Reading a nanobody interface on LSM5, replacement by replacement

The target is the eukaryotic Sm-like protein LSM5, and the binder is a 119-residue nanobody. All structures and binding effects here are computed estimates, and none has been tested experimentally.

Target sequence: MANNPSQLLPSELIDRCIGSKIWVIMKGDKELVGILKGFDVYVNMVLEDVTEYEITAEGRRVTKLDQILLNGNNIAILVPGGSPEDGE

Starting design: QVQLVESGGGLVQAGGSLRLSCGASGTNFIIIRMGWYRQASGKQRELVASINLVGSELYADSVKGRFTISRDNAKNTVYLQMNSLKPEDTAVYYCKARVIREGRGYSYWGQGTQVTVSS

Here is the predicted structure of the unmutated complex.
């Protein structure tokens, strides 16, 4: 099947993020921002210098993590180069 | 810009019910979470309930079993059904929406609606 020149494959989008910040919105109550180091065919991802934001009943919790393996099944939206700015 | 319009507050006797609504309008945004916060006089604003883009619900312990949050995705509207109301539920209730717009996260607040529960 020939490539359409205007088509952007999902893996091409994610490949462009390697070495850069990516904002990950999870299916649960968490969001992550970290540097994408790599991913596999299942979109499991290695992230470094991660900031985790969790919404809890007692408020927003911020946690720093050095390196994680993120399961692709838990991802709802990926935002290349995006930022979880809180404009409260 | 995103605008939030709240309705449904008022005065009610203890044991009664109210239903709050909050509609989000505007362009070029994706809502990732909507919810309700409340602020009683002299107190800090606290989370009451929220619902995310996949329907996962979060409740403050003080309202579990009495309040129910729901969402109408077609209308970008969230509802808070408040049953078995207590005087301690008296507060200004604020709608909050967390959105993605132009690759960034933003939070928007409604103007608030007063809920007063008399004993």
């Amino acid at each position: 099947m020939a490539n359409n020149p205007s088509q952007l494959l999902p893996s091409e989008l994610i490949d462009r993020c390697i070495g850069s910040k990516i904002w990950v919105i999870m299916k649960g109550d968490k969001e992550l921002v970290g540097i994408l180091k790599g991913f596999d065919v299942y979109v499991n991802m290695v992230l470094e210098d991660v900031t985790e934001y969790e919404i809890t009943a007692e408020g927003r919790r911020v946690t720093k993590l050095d390196q994680i393996l993120l399961n692709g099944n838990n991802i709802a939206i990926l935002v290349p180069g995006g930022s979880p700015e809180d404009g409260e | 810009q995103v605008q939030l319009v709240e309705s449904g507050g008022g005065l009610v006797q203890a044991g009664g019910s109210l239903r709050l609504s909050c509609g989000a309008s505007g362009t070029n945004f994706i809502i990732i979470r909507m919810g309700w916060y409340r602020q009683a006089s002299g107190k800090q604003r606290e989370l009451v309930a929220s619902i995310n883009l996949v329907g996962s619900e979060l409740y403050a312990d003080s309202v579990k079993g009495r309040f129910t949050i729901s969402r109408d995705n077609a209308k970008n509207t969230v509802y808070l059904q408040m049953n078995s109301l207590k005087p301690e539920d008296t507060a200004v209730y604020y709608c909050k929406a967390r959105v993605i717009r132009e690759g960034r996260g933003y939070s928007y607040w409604g103007q608030g609606t007063q809920v007063t529960v008399s004993s």

Numbering runs sequentially along each chain, not by an antibody scheme. In the starting model, the binder's I32 (CDR1), L53 (CDR2) and I100 (CDR3) cover a hydrophobic patch formed by the target's strand residues W23, I25, A76 and I77. The binder's R33, N52 and V54 meet the target's K27 to D29 loop, while its L47 and L58 lie against target I55 to A57. In CDR3, R98 forms a salt bridge with target E31, and G103, G105 and S107 hydrogen-bond to the target's C-terminal tail.

Each variant is built on the best design so far, which I call the template. Replacements always refer to the binder.

1. Per the model, binding after L58I/Y59V stays about level with the template. In CDR2, I58 keeps the leucine's packing on target I55 and T56 and adds D29 and A57. Y59 only grazes target A57, and V59 makes no lasting contact. This edge seems to accept either branched hydrophobic residue at 58, although the extra contacts bring no predicted gain. Neither replacement is kept.

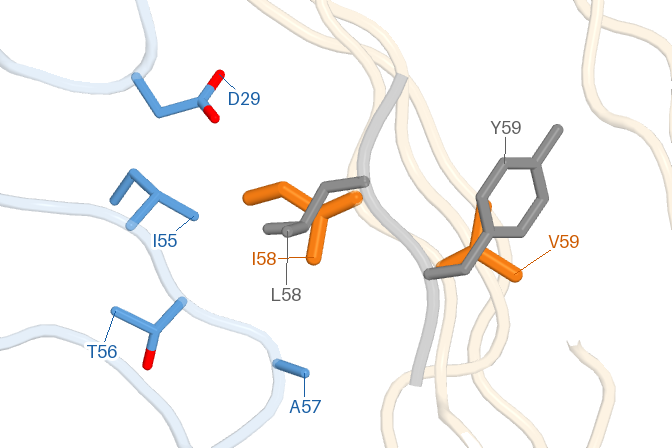
L58I/Y59V beside target D29, I55, T56 and A57, with old side chains in gray, new ones in orange and target residues in blue. Here and below, any dashes link polar atoms that lie close in one sampled model; only those that persist from model to model count as bonds in the text.

2. For N52A/R104K, the model reports essentially unaltered binding. Alanine cannot make the hydrogen bonds that N52 in CDR2 forms with the backbone of target K27 and G28, and the binder's L53 also loses its packing. Meanwhile, binder S56 picks up target G28 and D29, which may compensate. At 104 in CDR3, arginine and lysine both just brush target W23 and S83. The template is unchanged.

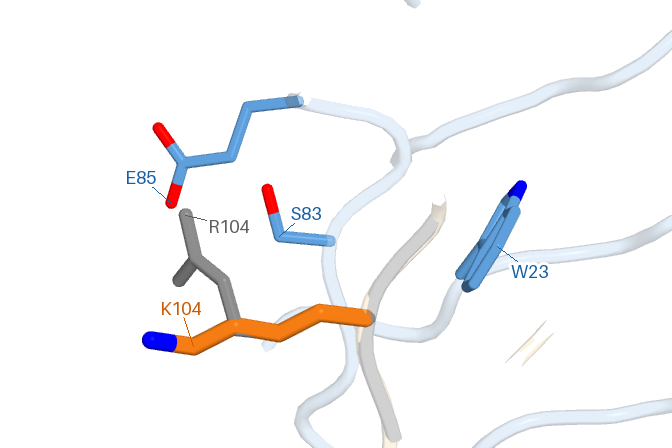
R104K with target W23, S83 and E85.

3. Against the template, R104N/G105L ranks far lower for predicted binding. The model cannot place this variant with confidence, so there are no new contacts to read. In the template, R104 hardly touches the target, whereas G105 makes a backbone-to-backbone hydrogen bond with target S83. Glycine allows close approach and unusual backbone angles, so I suspect the leucine, though the pair does not isolate it. Both are dropped.

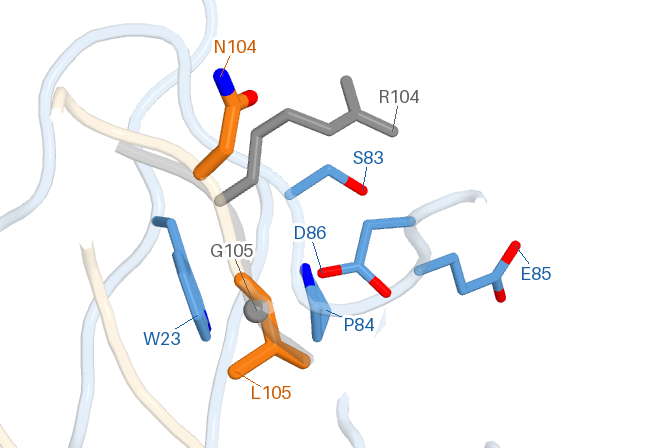
R104N/G105L with target W23 and S83 to D86.

4. For S56K, the model expects binding to rise. The CDR2 serine sits at the margin of target K27 and D29, while the longer, positively charged lysine reaches D29 and forms a salt bridge. The binder's I32 also gains packing on target W23. The improvement belongs to this one replacement, though either new contact could contribute. S56K enters the template.

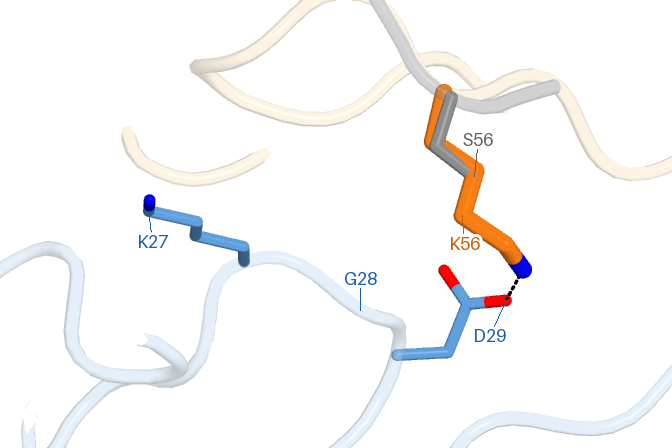
S56K beside target K27, G28 and D29.

5. After R98V/G105K, modeled binding moves sharply downward. R98 has a salt bridge to target E31 and a hydrogen bond to the P84 backbone, and the short, nonpolar valine holds on to nothing. K105 keeps the backbone bond to target S83, packs on W23 and P84, and takes over the E31 salt bridge, but it also sits near the target's positive R60. Supplying the charge from another position evidently does not rescue this pair. Both are discarded.

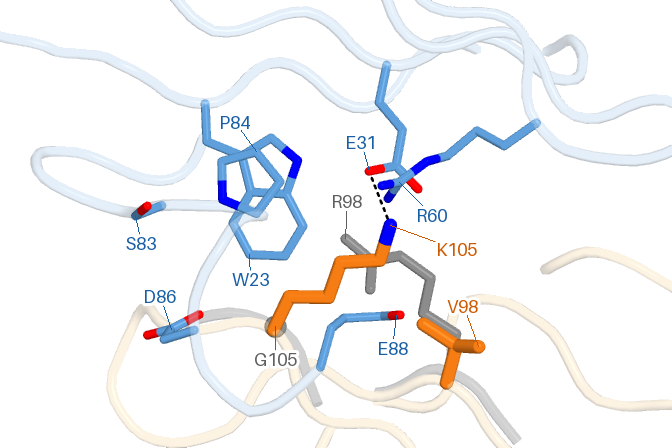
R98V/G105K with target W23, E31, R60, S83, P84, D86 and E88.

6. The prediction for R98Y/R104S is roughly unchanged binding. Tyrosine trades the salt bridge for a hydrogen bond to target E31, packs on E31 and E85, and bonds to the E85 backbone. The binder's S107 gains a hydrogen bond to target E85 too, while S104 is as peripheral as the arginine was. Position 98 apparently can do without a positive charge when it has other polar contacts. The template stays as it is.

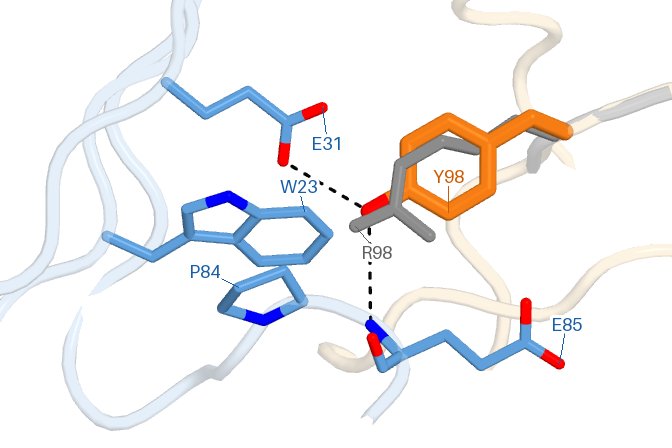
R98Y with target W23, E31, P84 and E85.

7. Compared with the template, K56N/Y106R ranks about equally for predicted binding. N56 gives up the salt bridge to target D29 and only skims that loop. At 106 in CDR3, both residues lie at the fringe of the acidic tail. The contacts do not explain why losing the bridge costs so little, which cautions against crediting the gain in variant 4 to charge alone. K56 and Y106 remain.

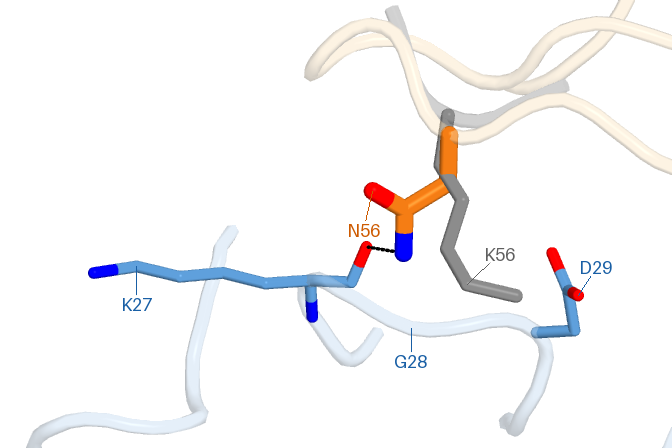
K56N beside target K27, G28 and D29.

8. With I100L, the model expects binding to hold. Leucine still packs on target W23 and I77 but exchanges I25 for V79, and the binder's framework L47 loses its contact with target A57. A hydrophobic side chain of the same size seems to cover this patch about as well. I100 is retained.

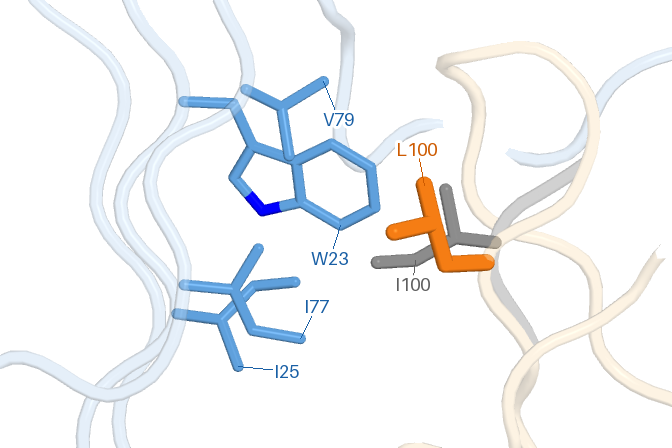
I100L against target W23, I25, I77 and V79.

9. Per the model, binding after L53I/R98Y moves strongly upward. I53 packs on target I77 alone, where leucine also touched A76. Y98 leaves the E31 salt bridge and the P84 bond behind to pack on target E85 and hydrogen-bond to its backbone, and binder S107 gains two hydrogen bonds to E85. A better hold on the tail is a plausible reason. However, R98Y made similar contacts in variant 6 with no net gain, so I53, the retained R104 or the combination may matter. Both replacements join the template.

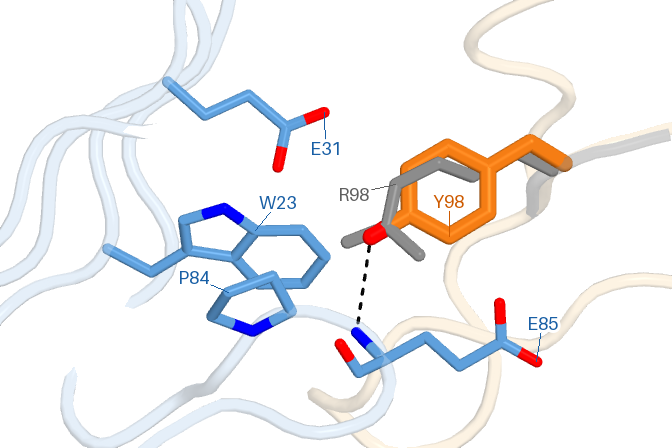
R98Y shown with target W23, E31, P84 and E85.

10. For N52Q/S107T, the model reports impaired binding. The longer glutamine bonds to the backbone of target M26 and G28 instead of K27 and G28, and packs on G28. T107 keeps both of the serine's hydrogen bonds to target E85. Since alanine at 52 was tolerated in variant 2, crowding seems likelier than a missing bond, but the threonine's added methyl group cannot be excluded. Neither is carried forward.

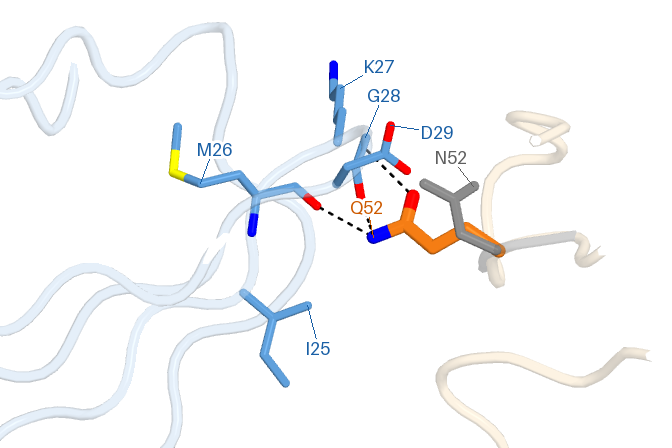
N52Q along target I25 to D29.

11. Set against the template, Y98R/I100L ranks lower for predicted binding. Arginine recovers its links to target E31 and P84 but forfeits the tyrosine's contacts with E85. L100 again shifts from target I25 to V79, and the binder loses both the L47 contact with target A57 and the G103 bond to target S83. I100L alone was neutral on an earlier template, which suggests that tyrosine is the better residue at 98 here. The template stands.

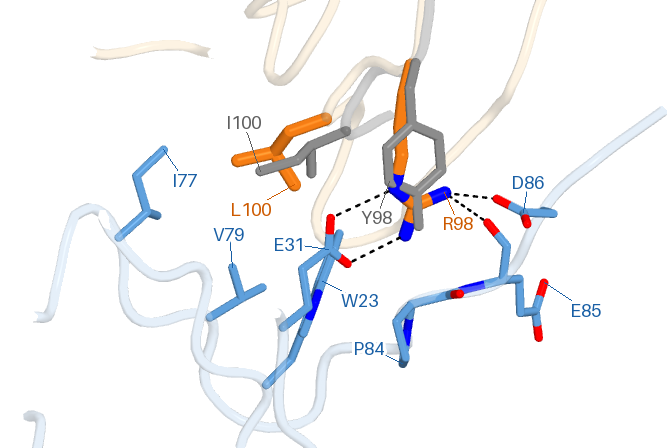
Y98R/I100L with target W23, E31, I77, V79 and P84 to D86.

12. For G103R/Y106V, the model expects binding to strengthen. R103 preserves the glycine's backbone bond to target S83, and its side chain adds packing on V79 and a hydrogen bond to the P80 backbone. Arginine suits such a spot, with a long aliphatic stem and a tip that donates hydrogen bonds. V106, like the tyrosine, only grazes target E85. The contacts point to R103, although it is not tested alone. Both go into the template.

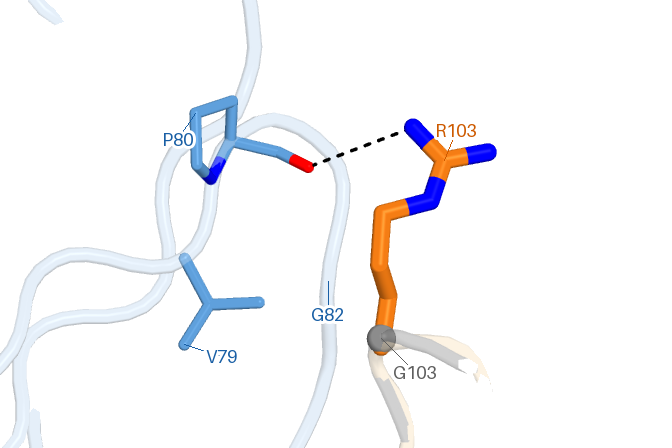
G103R with target V79, P80 and G82.

13. After R104Y/G105A, modeled binding moves far downward. Y104 remains marginal to the interface. A105 packs on target W23 and P84, but the backbone bond to S83 disappears, and binder Y98 loses its hold on target E85. My reading is that even a methyl group at 105 disturbs how CDR3 lies against the tail, though the new tyrosine could share the blame. Both are rejected.

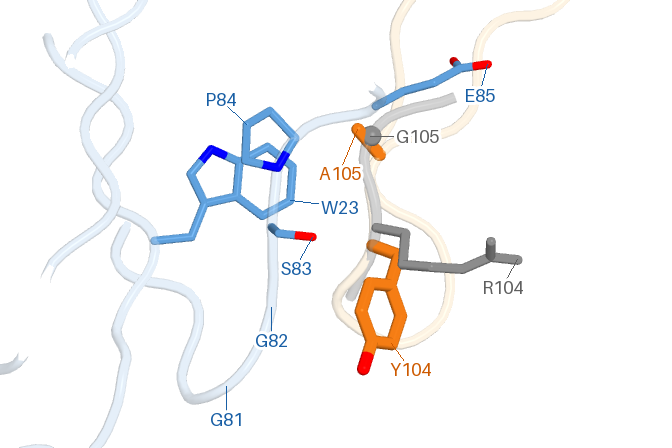
R104Y/G105A with target W23 and G81 to E85.

14. The prediction for Y59F/I100T is weaker binding. F59 brushes target A57 just as the tyrosine does. T100 keeps only target W23, losing I25 and I77. Threonine is branched like isoleucine but smaller and polar, so poorer coverage of the hydrophobic patch is the likely cause, consistent with leucine being tolerated. The template keeps Y59 and I100.

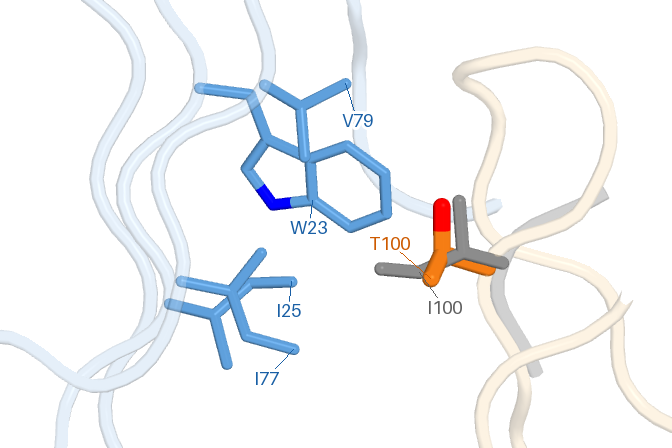
I100T against target W23, I25, I77 and V79.

15. Relative to the template, L58H/G105M ranks far lower for predicted binding. No reliable pose emerges, so I cannot say what becomes of the L58 packing on target I55 and T56 or the G105 bond to target S83. Histidine is more polar than leucine and may fit poorly, but the result also matches the other variants that put a side chain at 105. Neither is kept.

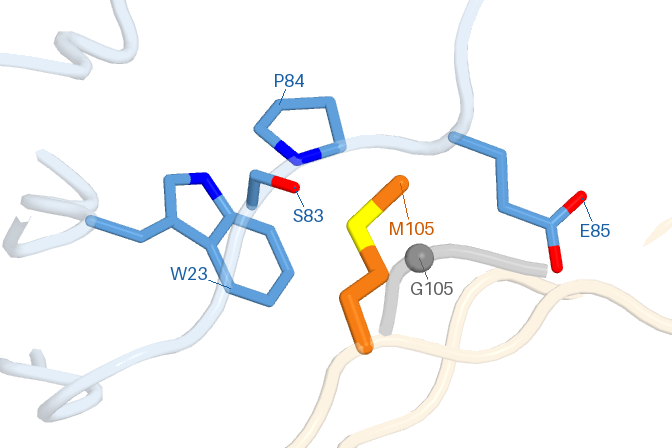
G105M with target W23, S83, P84 and E85.

16. With Y98F/R104K, the model expects binding to fall steeply. In this template, Y98 hydrogen-bonds to target E31 and the E85 backbone and packs on both residues. Phenylalanine, lacking the hydroxyl, loses these contacts and lies against target W23, P84 and E88 instead. Binder K96 gains a salt bridge to target E88, but R33 loses its own to target D29. K104 stays peripheral and was tolerated in variant 2, so the missing hydroxyl is the likelier cause. Both are dropped.

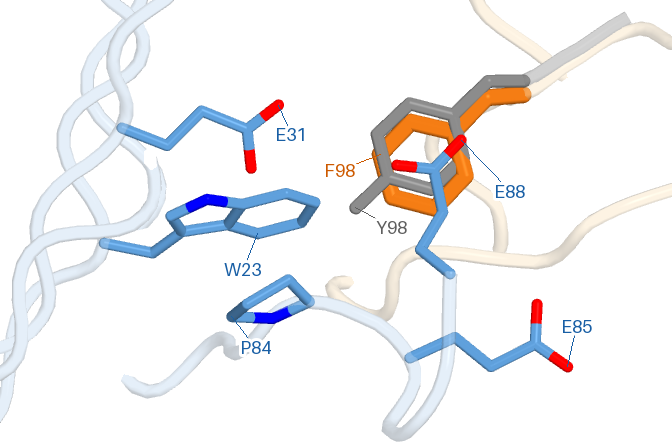
Y98F with target W23, E31, P84, E85 and E88.

The best design overall is variant 12, which carries L53I/S56K/R98Y/G103R/Y106V. Its predicted binding is far better than that of the starting design, and its interface is modeled with confidence.

Final design: QVQLVESGGGLVQAGGSLRLSCGASGTNFIIIRMGWYRQASGKQRELVASINIVGKELYADSVKGRFTISRDNAKNTVYLQMNSLKPEDTAVYYCKAYVIRERRGVSYWGQGTQVTVSS

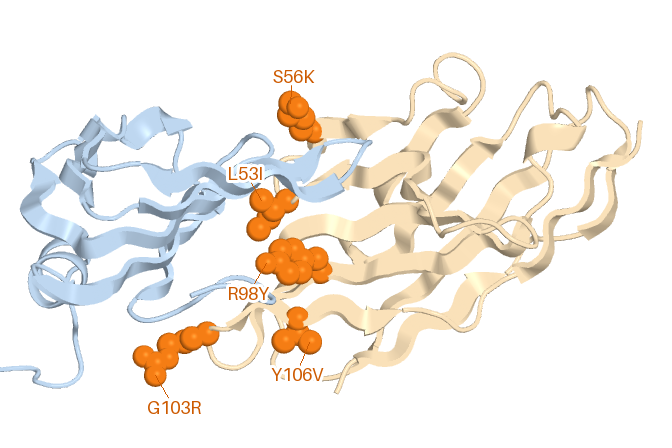
The final complex, with the target in pale blue, the binder in pale orange and side chains that differ from the start as orange spheres.

So what does LSM5 want from a binder? The predictions favor hydrophobic cover for the target's W23, I25 and I77, supplied by binder I32, I53 and an isoleucine or leucine at 100, with another branched hydrophobic residue at 58 against target I55 and T56. At the target's K27 to D29 loop, the best design uses R33, a compact N52, V54 and K56, although the charge at 56 may be dispensable. Along the tail, the predictions favor tyrosine at 98 for target E31 and E85, arginine at 103 for V79 and P80, glycine at 105 for the S83 backbone, and serine at 107 for E85. Binder positions 59, 104 and 106 make little contact and look more permissive.

Above all, the models argue against a side chain at 105: every variant with one fares far worse, albeit always alongside a second replacement. With the same caveat, they disfavor valine or phenylalanine at 98, a small polar residue at 100 and possibly a longer side chain at 52.